# Shaping a minibinder against selenocysteine-specific elongation factor

Our target was the selenocysteine-specific elongation factor of Gammaproteobacteria, the protein that delivers selenocysteine tRNA to the ribosome. The site spanned several helices, short stretches of strand and a loop near the end of the chain.

The target sequence, possibly a single domain: MWDKVDALLGDEPWWVRDLAKETGEEEQAMRQLLRSAAQQGLVTAILKDRYYRNDRLQTFADLIRELDQTHGATNAADFRDRLGVGRKLAIQILEYFDKTGFTRRRGNDHLLRDKALFTPSR

The starting minibinder, 64 residues long: SLEEEVERLMREIKLELFERIFLHYIEEGEPITAKELVRQVQAIFNFRKPEYRREVERFLRANQ

Predicted starting complex, target first:
């Protein structure tokens, strides 16, 4: 089952319900699979039941570092534009990083805080 | 054994994460339940676990 889910995930976020529907699996079984994959360091829920691959999520942390280095903060509109995603998803990603303590929200800006929580990729 | 030492150090890393994340909520003045804090710590630890394990193993082998 993981091989099917792994192929579907790609670079996009997925709801547990949508992965279950696409694979023909029970929603609760899919939820348990994704929890197990998260425990192995493969995926992360950015909010309840919505998952990214960890290697994709790391690229968001790298971008946040880049924007902070070049502009002193990560602005939600710049983040959205660099990713090519909608405003709602960009905000969901940034709010995930705020909750972790990697960033701290200041108005429309997200400031780096605990850089060690997501170290730079190679 | 090496595996026992790895698991002990991994547990210590997780406790350190707990303290750092808790400090974030205190500094923000944002309330968090113990259950939610544990969940957040577990999520970040899981994200970083392969990297933490490699670093711990490297450290232990360098001190043989």
């Amino acid at each position: 089952m993981w091989d099917k889910v792994d192929a579907l995930l790609g670079d996009e976020p997925w709801w547990v319900r949508d992965l279950a529907k696409e694979t023909g699996e029970e929603e609760q079984a899919m939820r348990q699979l994704l929890r197990s994959a998260a425990q192995q360091g493969l995926v992360t829920a950015i909010l309840k039941d919505r998952y990214y691959r960890n290697d994709r999520l790391q690229t968001f942390a790298d971008l946040i570092r880049e924007l902070d280095q070049t502009h002193g903060a990560t602005n939600a509109a710049d983040f959205r534009d660099r990713l090519g995603v909608g405003r709602k998803l960009a905000i969901q990603i940034l709010e995930y990083f705020d909750k972790t303590g990697f960033t701290r929200r200041r108005g429309n800006d997200h400031l780096l805080r605990d850089k060690a929580l997501f170290t730079p990729s190679r | 054994s090496l595996e026992e030492e790895v698991e002990r150090l991994m547990r210590e890393i997780k406790l350190e994460l707990f303290e750092r994340i808790f400090l974030h909520y205190i500094e923000e003045g944002e309330p968090i339940t113990a259950k939610e804090l544990v969940r957040q710590v577990q999520a970040i630890f899981n994200f970083r676990k392969p990297e933490y394990r490699r670093e711990v193993e490297r450290f232990l082998r360098a001190n043989q």

Every structure and every effect on binding described here came from computation rather than experiment. A script chose the swaps and applied them to the best design so far, which we'll call the baseline.

## Round 1: Glu28Ile

We began in the binder's first helix, where Glu28 lay against the target's Arg104 and formed a salt bridge with it. The Glu28Ile substitution was predicted to reduce affinity sharply. No reliable bound arrangement emerged, plausibly because isoleucine cannot pair with a positive charge.

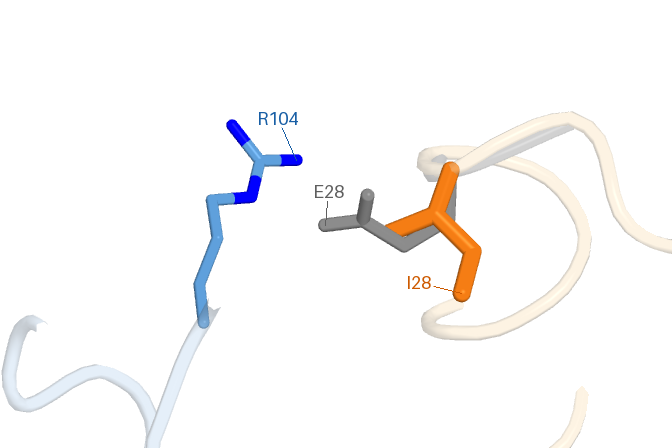
Glu28Ile laid onto the earlier pose beside target Arg104, with the old side chain gray, the new one orange and the target blue. These views use one predicted model apiece and draw its polar contacts as dashes; the text goes by what most predictions agree on, which may be fewer bonds.

## Round 2: Gln40Ala

The binder's Gln40, in the second helix, only grazed target Lys99 and Thr100. Next to the baseline, the Gln40Ala variant was predicted to bind better, and it was carried forward. Alanine kept just a light touch on Lys99. The contacts offered little explanation, though a small, helix-favoring residue may have fitted more easily.

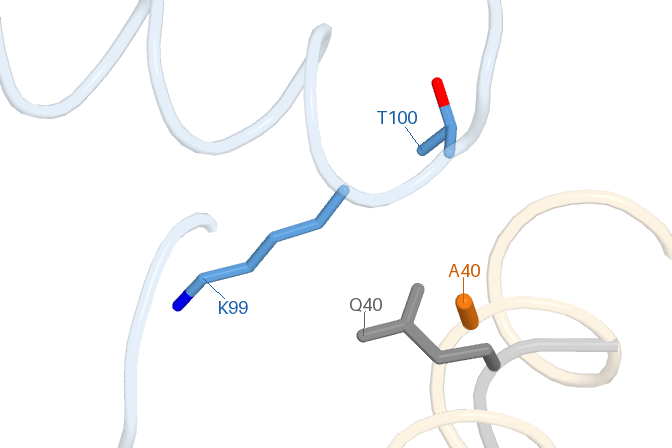
Gln40Ala with target Lys99 and Thr100.

## Round 3: Asn46Asp

Farther along that helix, Asn46 rested on target Ala38 and Gln39. With Asn46Asp, the binder was expected to bind much less tightly, and its placement became uncertain. The two side chains are similar in shape, so the likely cost was a negative charge facing uncharged partners.

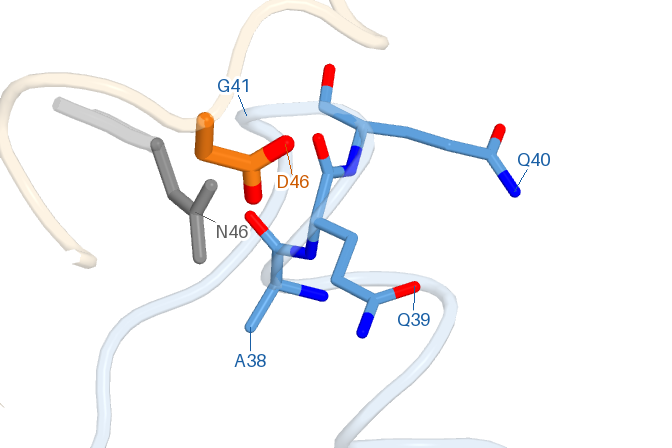
Asn46Asp laid onto the earlier pose, with target Ala38, Gln39, Gln40 and Gly41.

## Round 4: Leu17Val + Ile21Val + Ala43Arg + Lys49Tyr

These residues, spread over both helices, met the target only lightly: Leu17 at Leu117, Ile21 at Lys99 and Thr100, Ala43 at Tyr96, and Lys49 at Gln39. In this variant, the binder's modelled hold was far weaker, with no dependable complex. Arginine may have crowded position 43, but no swap could be singled out.

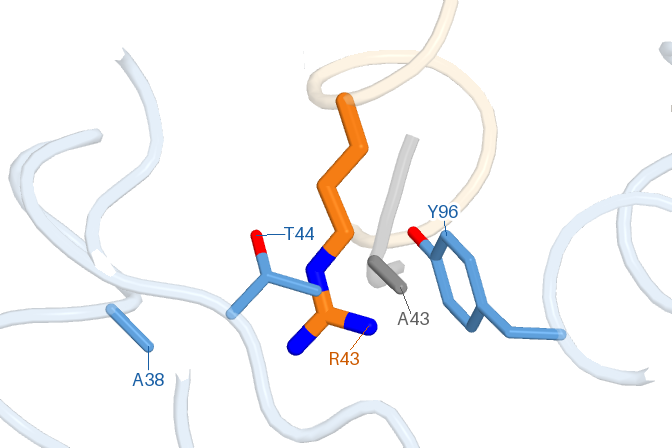
Ala43Arg laid onto the earlier pose, with target Ala38, Thr44 and Tyr96.

## Round 5: Arg48Gln

From the second helix, Arg48 made a hydrogen bond to the backbone of target Ala116. The Arg48Gln variant's predicted grip was far looser than before. The binder found no clear seat, perhaps because glutamine could not engage that target loop in the same way.

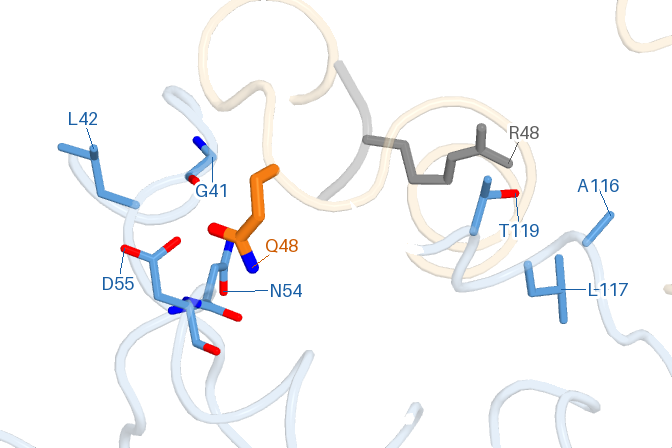
Arg48Gln laid onto the earlier pose, with target residues including Ala116, Leu117 and Thr119.

## Round 6: Leu15Arg + His24Asn + Glu51Ala

In the first helix, Leu15 had no lasting target contact, while His24 lay against target Gly101 and Arg113 and hydrogen-bonded to Arg113 and the Asp98 backbone. Glu51, in the second helix, brushed target Ser121. The prediction flagged a possible large gain in affinity, and this variant became the baseline.

Asn24 settled against target Arg113 and Asp114, hydrogen-bonding to the latter. Arg15 stayed out of steady contact, and Ala51 still brushed Ser121. Elsewhere, binder Ile21 gained contact with target Leu117, while target Arg113 picked up packing from Tyr25 and a salt bridge from Glu30. In exchange, the binder lost Tyr25's hydrogen bond to the Lys99 backbone, Glu27's bridge to Arg113 and Glu28's packing against Arg104. Asn24 was a plausible contributor, but the three swaps shared the credit.

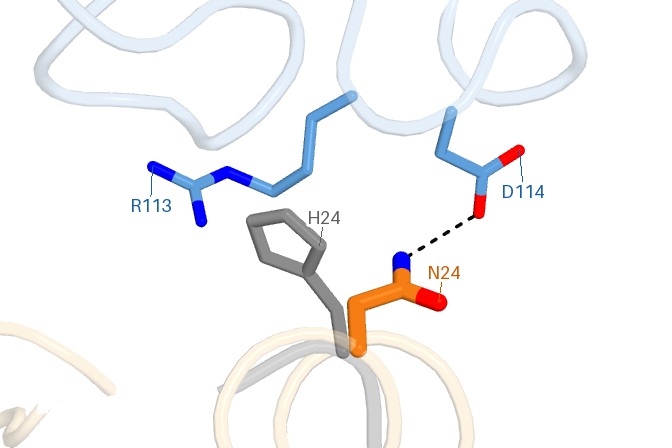
His24Asn with target Arg113 and Asp114, the old binder laid onto the new pose.

## Round 7: Asn46Phe

In this baseline, the second helix's Asn46 leaned on target Gln39. The Asn46Phe substitution greatly reduced computed affinity and left no trustworthy pose. The ring may have been hard to accommodate among these neighbors, though there were no contacts to confirm that.

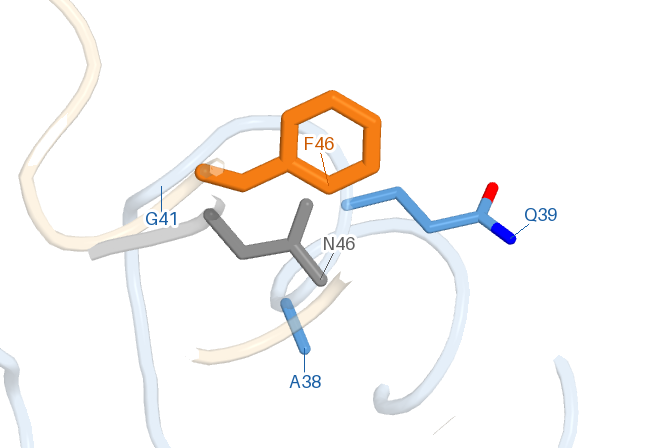
Asn46Phe with target Ala38, Gln39 and Gly41.

## Round 8: Arg8Glu + Asn24Thr + Asn46Phe + Arg48Gln

Arg8, in the first helix, had no regular partner. Asn24 engaged target Arg113 and Asp114, Asn46 met Gln39, and Arg48 now bonded to the backbone of target Thr119. Compared with the baseline, the variant was predicted to bind far worse, and it could not be placed reliably. Asn46Phe and Arg48Gln had each fared badly alone, and threonine may also have disturbed the bond to Asp114.

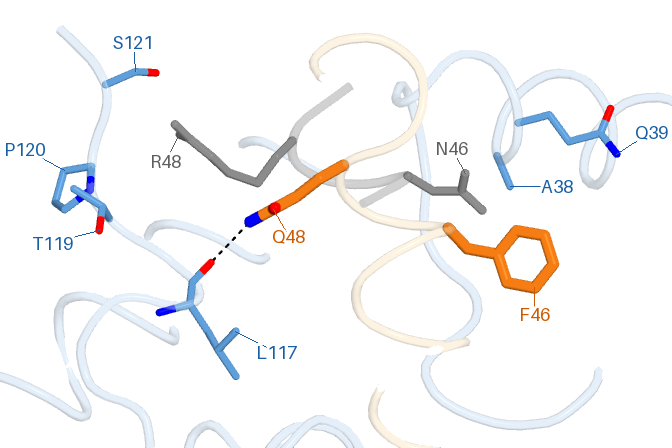
Asn46Phe + Arg48Gln with target residues including Ala38, Gln39, Leu117 and Thr119.

## Round 9: Glu28Asp + Glu30Asp + Asn46Phe + Arg48His

Glu28 in the first helix and Glu30 in the following loop both formed salt bridges with target Arg113. Asn46 still met target Gln39, and Arg48 the Thr119 backbone. With these swaps, the binder was expected to bind more tightly, and all four entered the baseline.

Asp28 kept the Arg113 bridge and rested against target Arg104, while Asp30 bridged both arginines. Phe46 lay on Gln39, and His48 hydrogen-bonded to the backbone of target Leu117 and pressed against Phe118. Binder Pro50 gained contact with target Gln40, although Ile44 lost its packing on Thr100 and Lys49 its bond to the Gln39 backbone.

Notice that Asn46Phe, so costly alone, was tolerated here. Perhaps the shorter acids and the histidine compensated for it, or seated the binder so that the ring fitted.

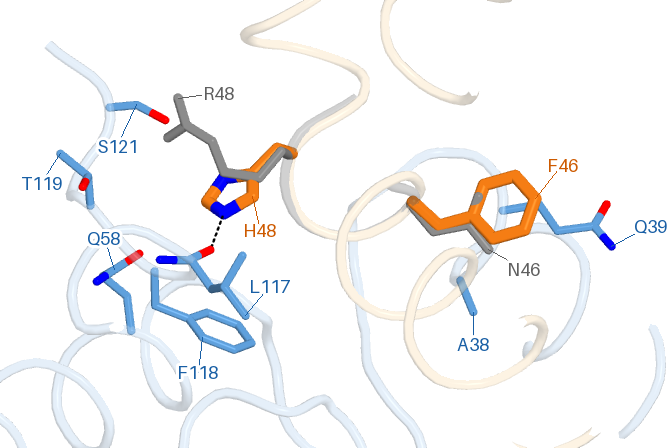
Arg48His + Asn46Phe with target residues including Gln39, Leu117 and Phe118.

## Round 10: Arg20Lys + Ala40Leu + Phe46Ile + Glu55Leu

The first helix's Arg20 formed a salt bridge with target Asp114. In the second, Ala40 sat against target Thr100 and Phe46 against Gln39, while Glu55 made no consistent contact. The variant's predicted hold was much weaker, with no convincing pose. Lysine may have bridged less well, or leucine may have overfilled the space beside Thr100.

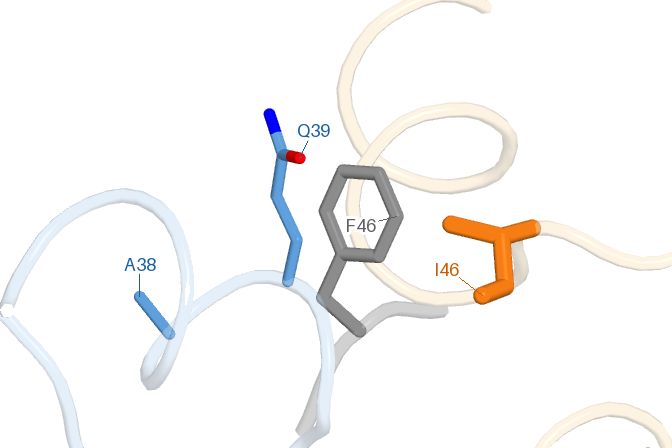
Phe46Ile laid onto the earlier pose, with target Ala38 and Gln39.

## Round 11: Ile21Tyr + Asp28Trp + Ala43Trp + Phe46Val

Binder Ile21 touched target Leu117, Asp28 engaged Arg104 and Arg113, Ala43 skimmed Tyr96 and Thr100, and Phe46 met Gln39. The variant's computed grip was far looser than before, and its position was unresolved. Three bulkier side chains and a missing acid could have spoiled both shape and charge pairing.

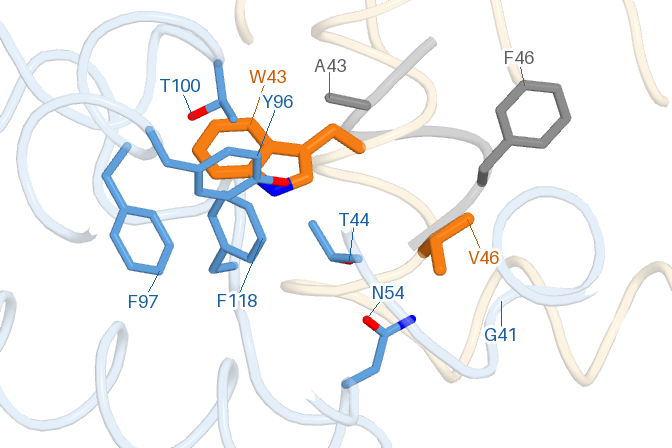
Ala43Trp + Phe46Val laid onto the earlier pose, with target residues including Tyr96, Phe97 and Thr100.

## Round 12: Asn24Phe

Back in the first helix, Asn24 nestled against target Arg113 and Asp114, with a hydrogen bond to the aspartate. The prediction flagged Asn24Phe for a possible large loss of affinity. No credible complex emerged, probably because the ring added bulk and could not supply that bond.

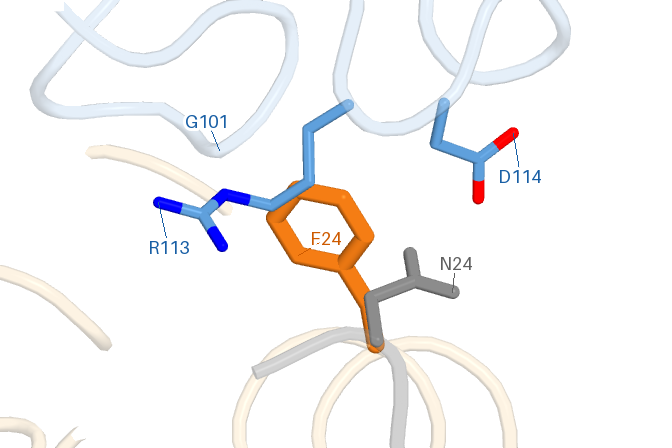
Asn24Phe laid onto the earlier pose, with target Gly101, Arg113 and Asp114.

## Round 13: Asp30Phe + Ala43Gly + Phe46Trp + Phe47Ser

The binder loop's Asp30 bridged target Arg104 and Arg113. In the second helix, Ala43 grazed target Tyr96 and Thr100, Phe46 met Gln39, and Phe47 sat among Asn54, Leu57, Gln58 and Phe118. Together, the substitutions were predicted to reduce affinity steeply, leaving no well-defined pose. Removing Asp30's charge and Phe47's ring seemed the likeliest causes, though neither was tested alone.

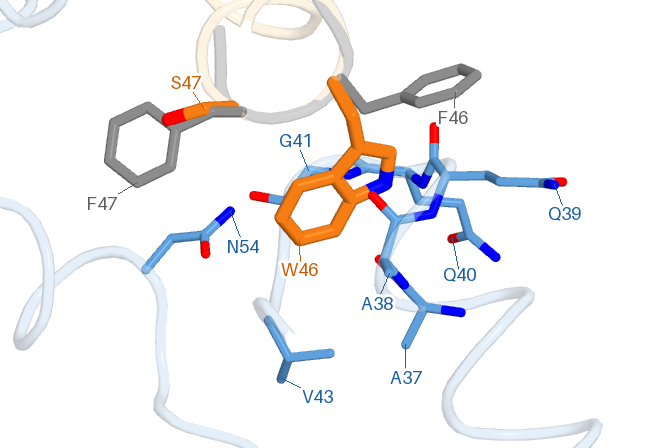
Phe47Ser + Phe46Trp laid onto the earlier pose, with target residues including Gln39, Gly41 and Asn54.

## Round 14: Arg20Val + Ala43Leu + Ile44His + Phe46Tyr

Arg20 paired with target Asp114. Along the second helix, Ala43 lay near target Tyr96 and Thr100, Ile44 against Leu117 and Phe118, and Phe46 on Gln39. Next to the baseline, this variant was modelled as binding far worse.

The binder took a different pose. Val20 rested on target Tyr96, Lys99 and Thr100, Leu43 only brushed Gln39, His44 skimmed Thr100 and Leu117, and Tyr46 had no stable partner. Losing both the salt bridge and the nonpolar packing may have released the target loop.

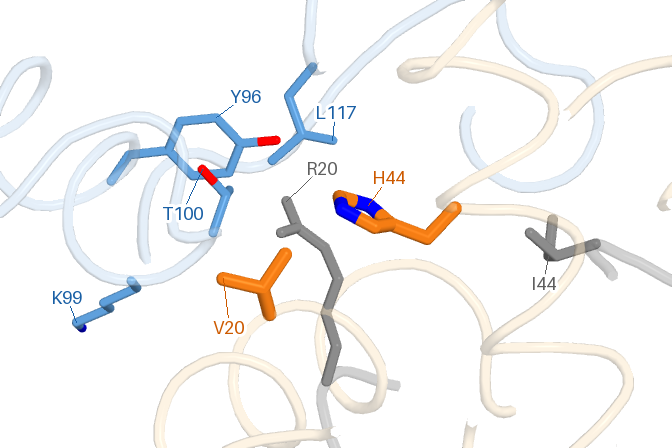
Arg20Val + Ile44His with target Tyr96, Lys99, Thr100 and Leu117, the old binder laid onto the new pose.

## Round 15: Ile44Lys

Here only Ile44 changed, the binder residue lying against target Leu117 and Phe118. With Ile44Lys, the binder was expected to bind far less tightly.

Lysine still touched Leu117 and hydrogen-bonded to the backbone of target Ala116, but the pose shifted. Binder Ile21 lost its packing against Leu117, and Asn24 its packing against Arg113 and Asp114. The new bond apparently did not repay putting a charge on a greasy patch.

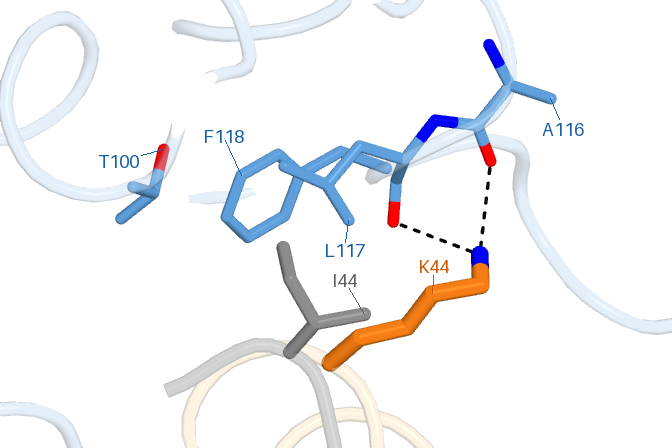
Ile44Lys with target Thr100, Ala116, Leu117 and Phe118.

## Round 16: Asn24Asp

In the baseline, Asn24 touched target Arg113 and hydrogen-bonded to Asp114. The Asn24Asp variant's predicted grip was much looser, with no reliable placement. Aspartate keeps the shape but lacks the amide's hydrogen-bond donor, and its charge probably repelled Asp114.

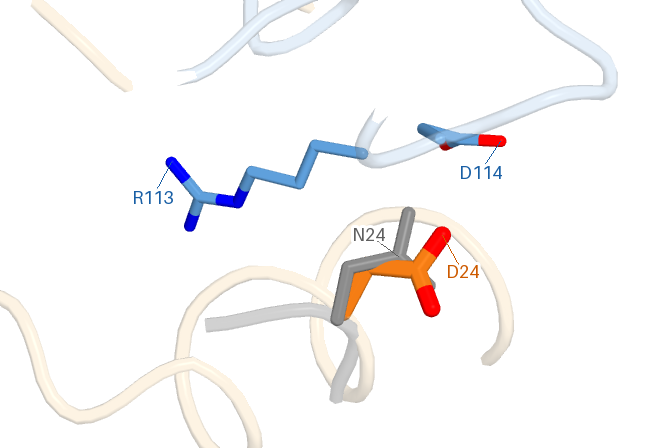
Asn24Asp with target Arg113 and Asp114.

## What this target wants from a binder

The best design came from round 9. It had a confidently modelled interface and was predicted to bind far better than the start. It carried Leu15Arg + His24Asn + Glu28Asp + Glu30Asp + Gln40Ala + Asn46Phe + Arg48His + Glu51Ala.

Its sequence: SLEEEVERLMREIKRELFERIFLNYIEDGDPITAKELVRAVQAIFFFHKPAYRREVERFLRANQ

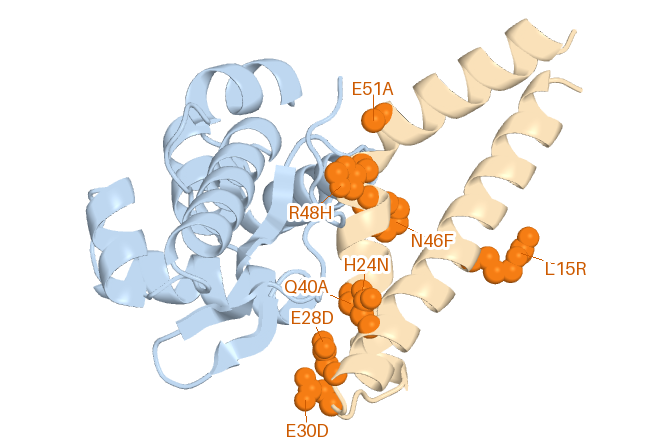
The whole final complex, with the target pale blue, the binder pale orange and side chains that differ from the start as orange spheres.

On the binder's first helix and loop, the predictions favored polar complementarity: Arg20 and a neutral Asn24 facing target Asp114, and acids at 28 and 30 facing Arg104 and Arg113. Ile21 added packing against target Leu117, and Tyr25 against Gly101 and Arg113.

On the second helix, they favored close packing: a small Ala40 against target Thr100, a nonpolar Ile44 against Leu117 and Phe118, and an aromatic Phe47 among Asn54, Leu57, Gln58 and Phe118. His48 bonded to the target loop's backbone, and Pro50 met target Gln40 and Gly41. Phe46, on target Gln39, was favored only in company with His48 and the two aspartates.

Single swaps, each in its own baseline, argued against phenylalanine or aspartate at binder position 24, isoleucine at 28, lysine at 44, aspartate at 46 and glutamine at 48. The predictions also disfavored every variant that replaced Arg20, Ile21, Ala43 or Phe47, although those swaps always came in groups, so the case for keeping each was less certain.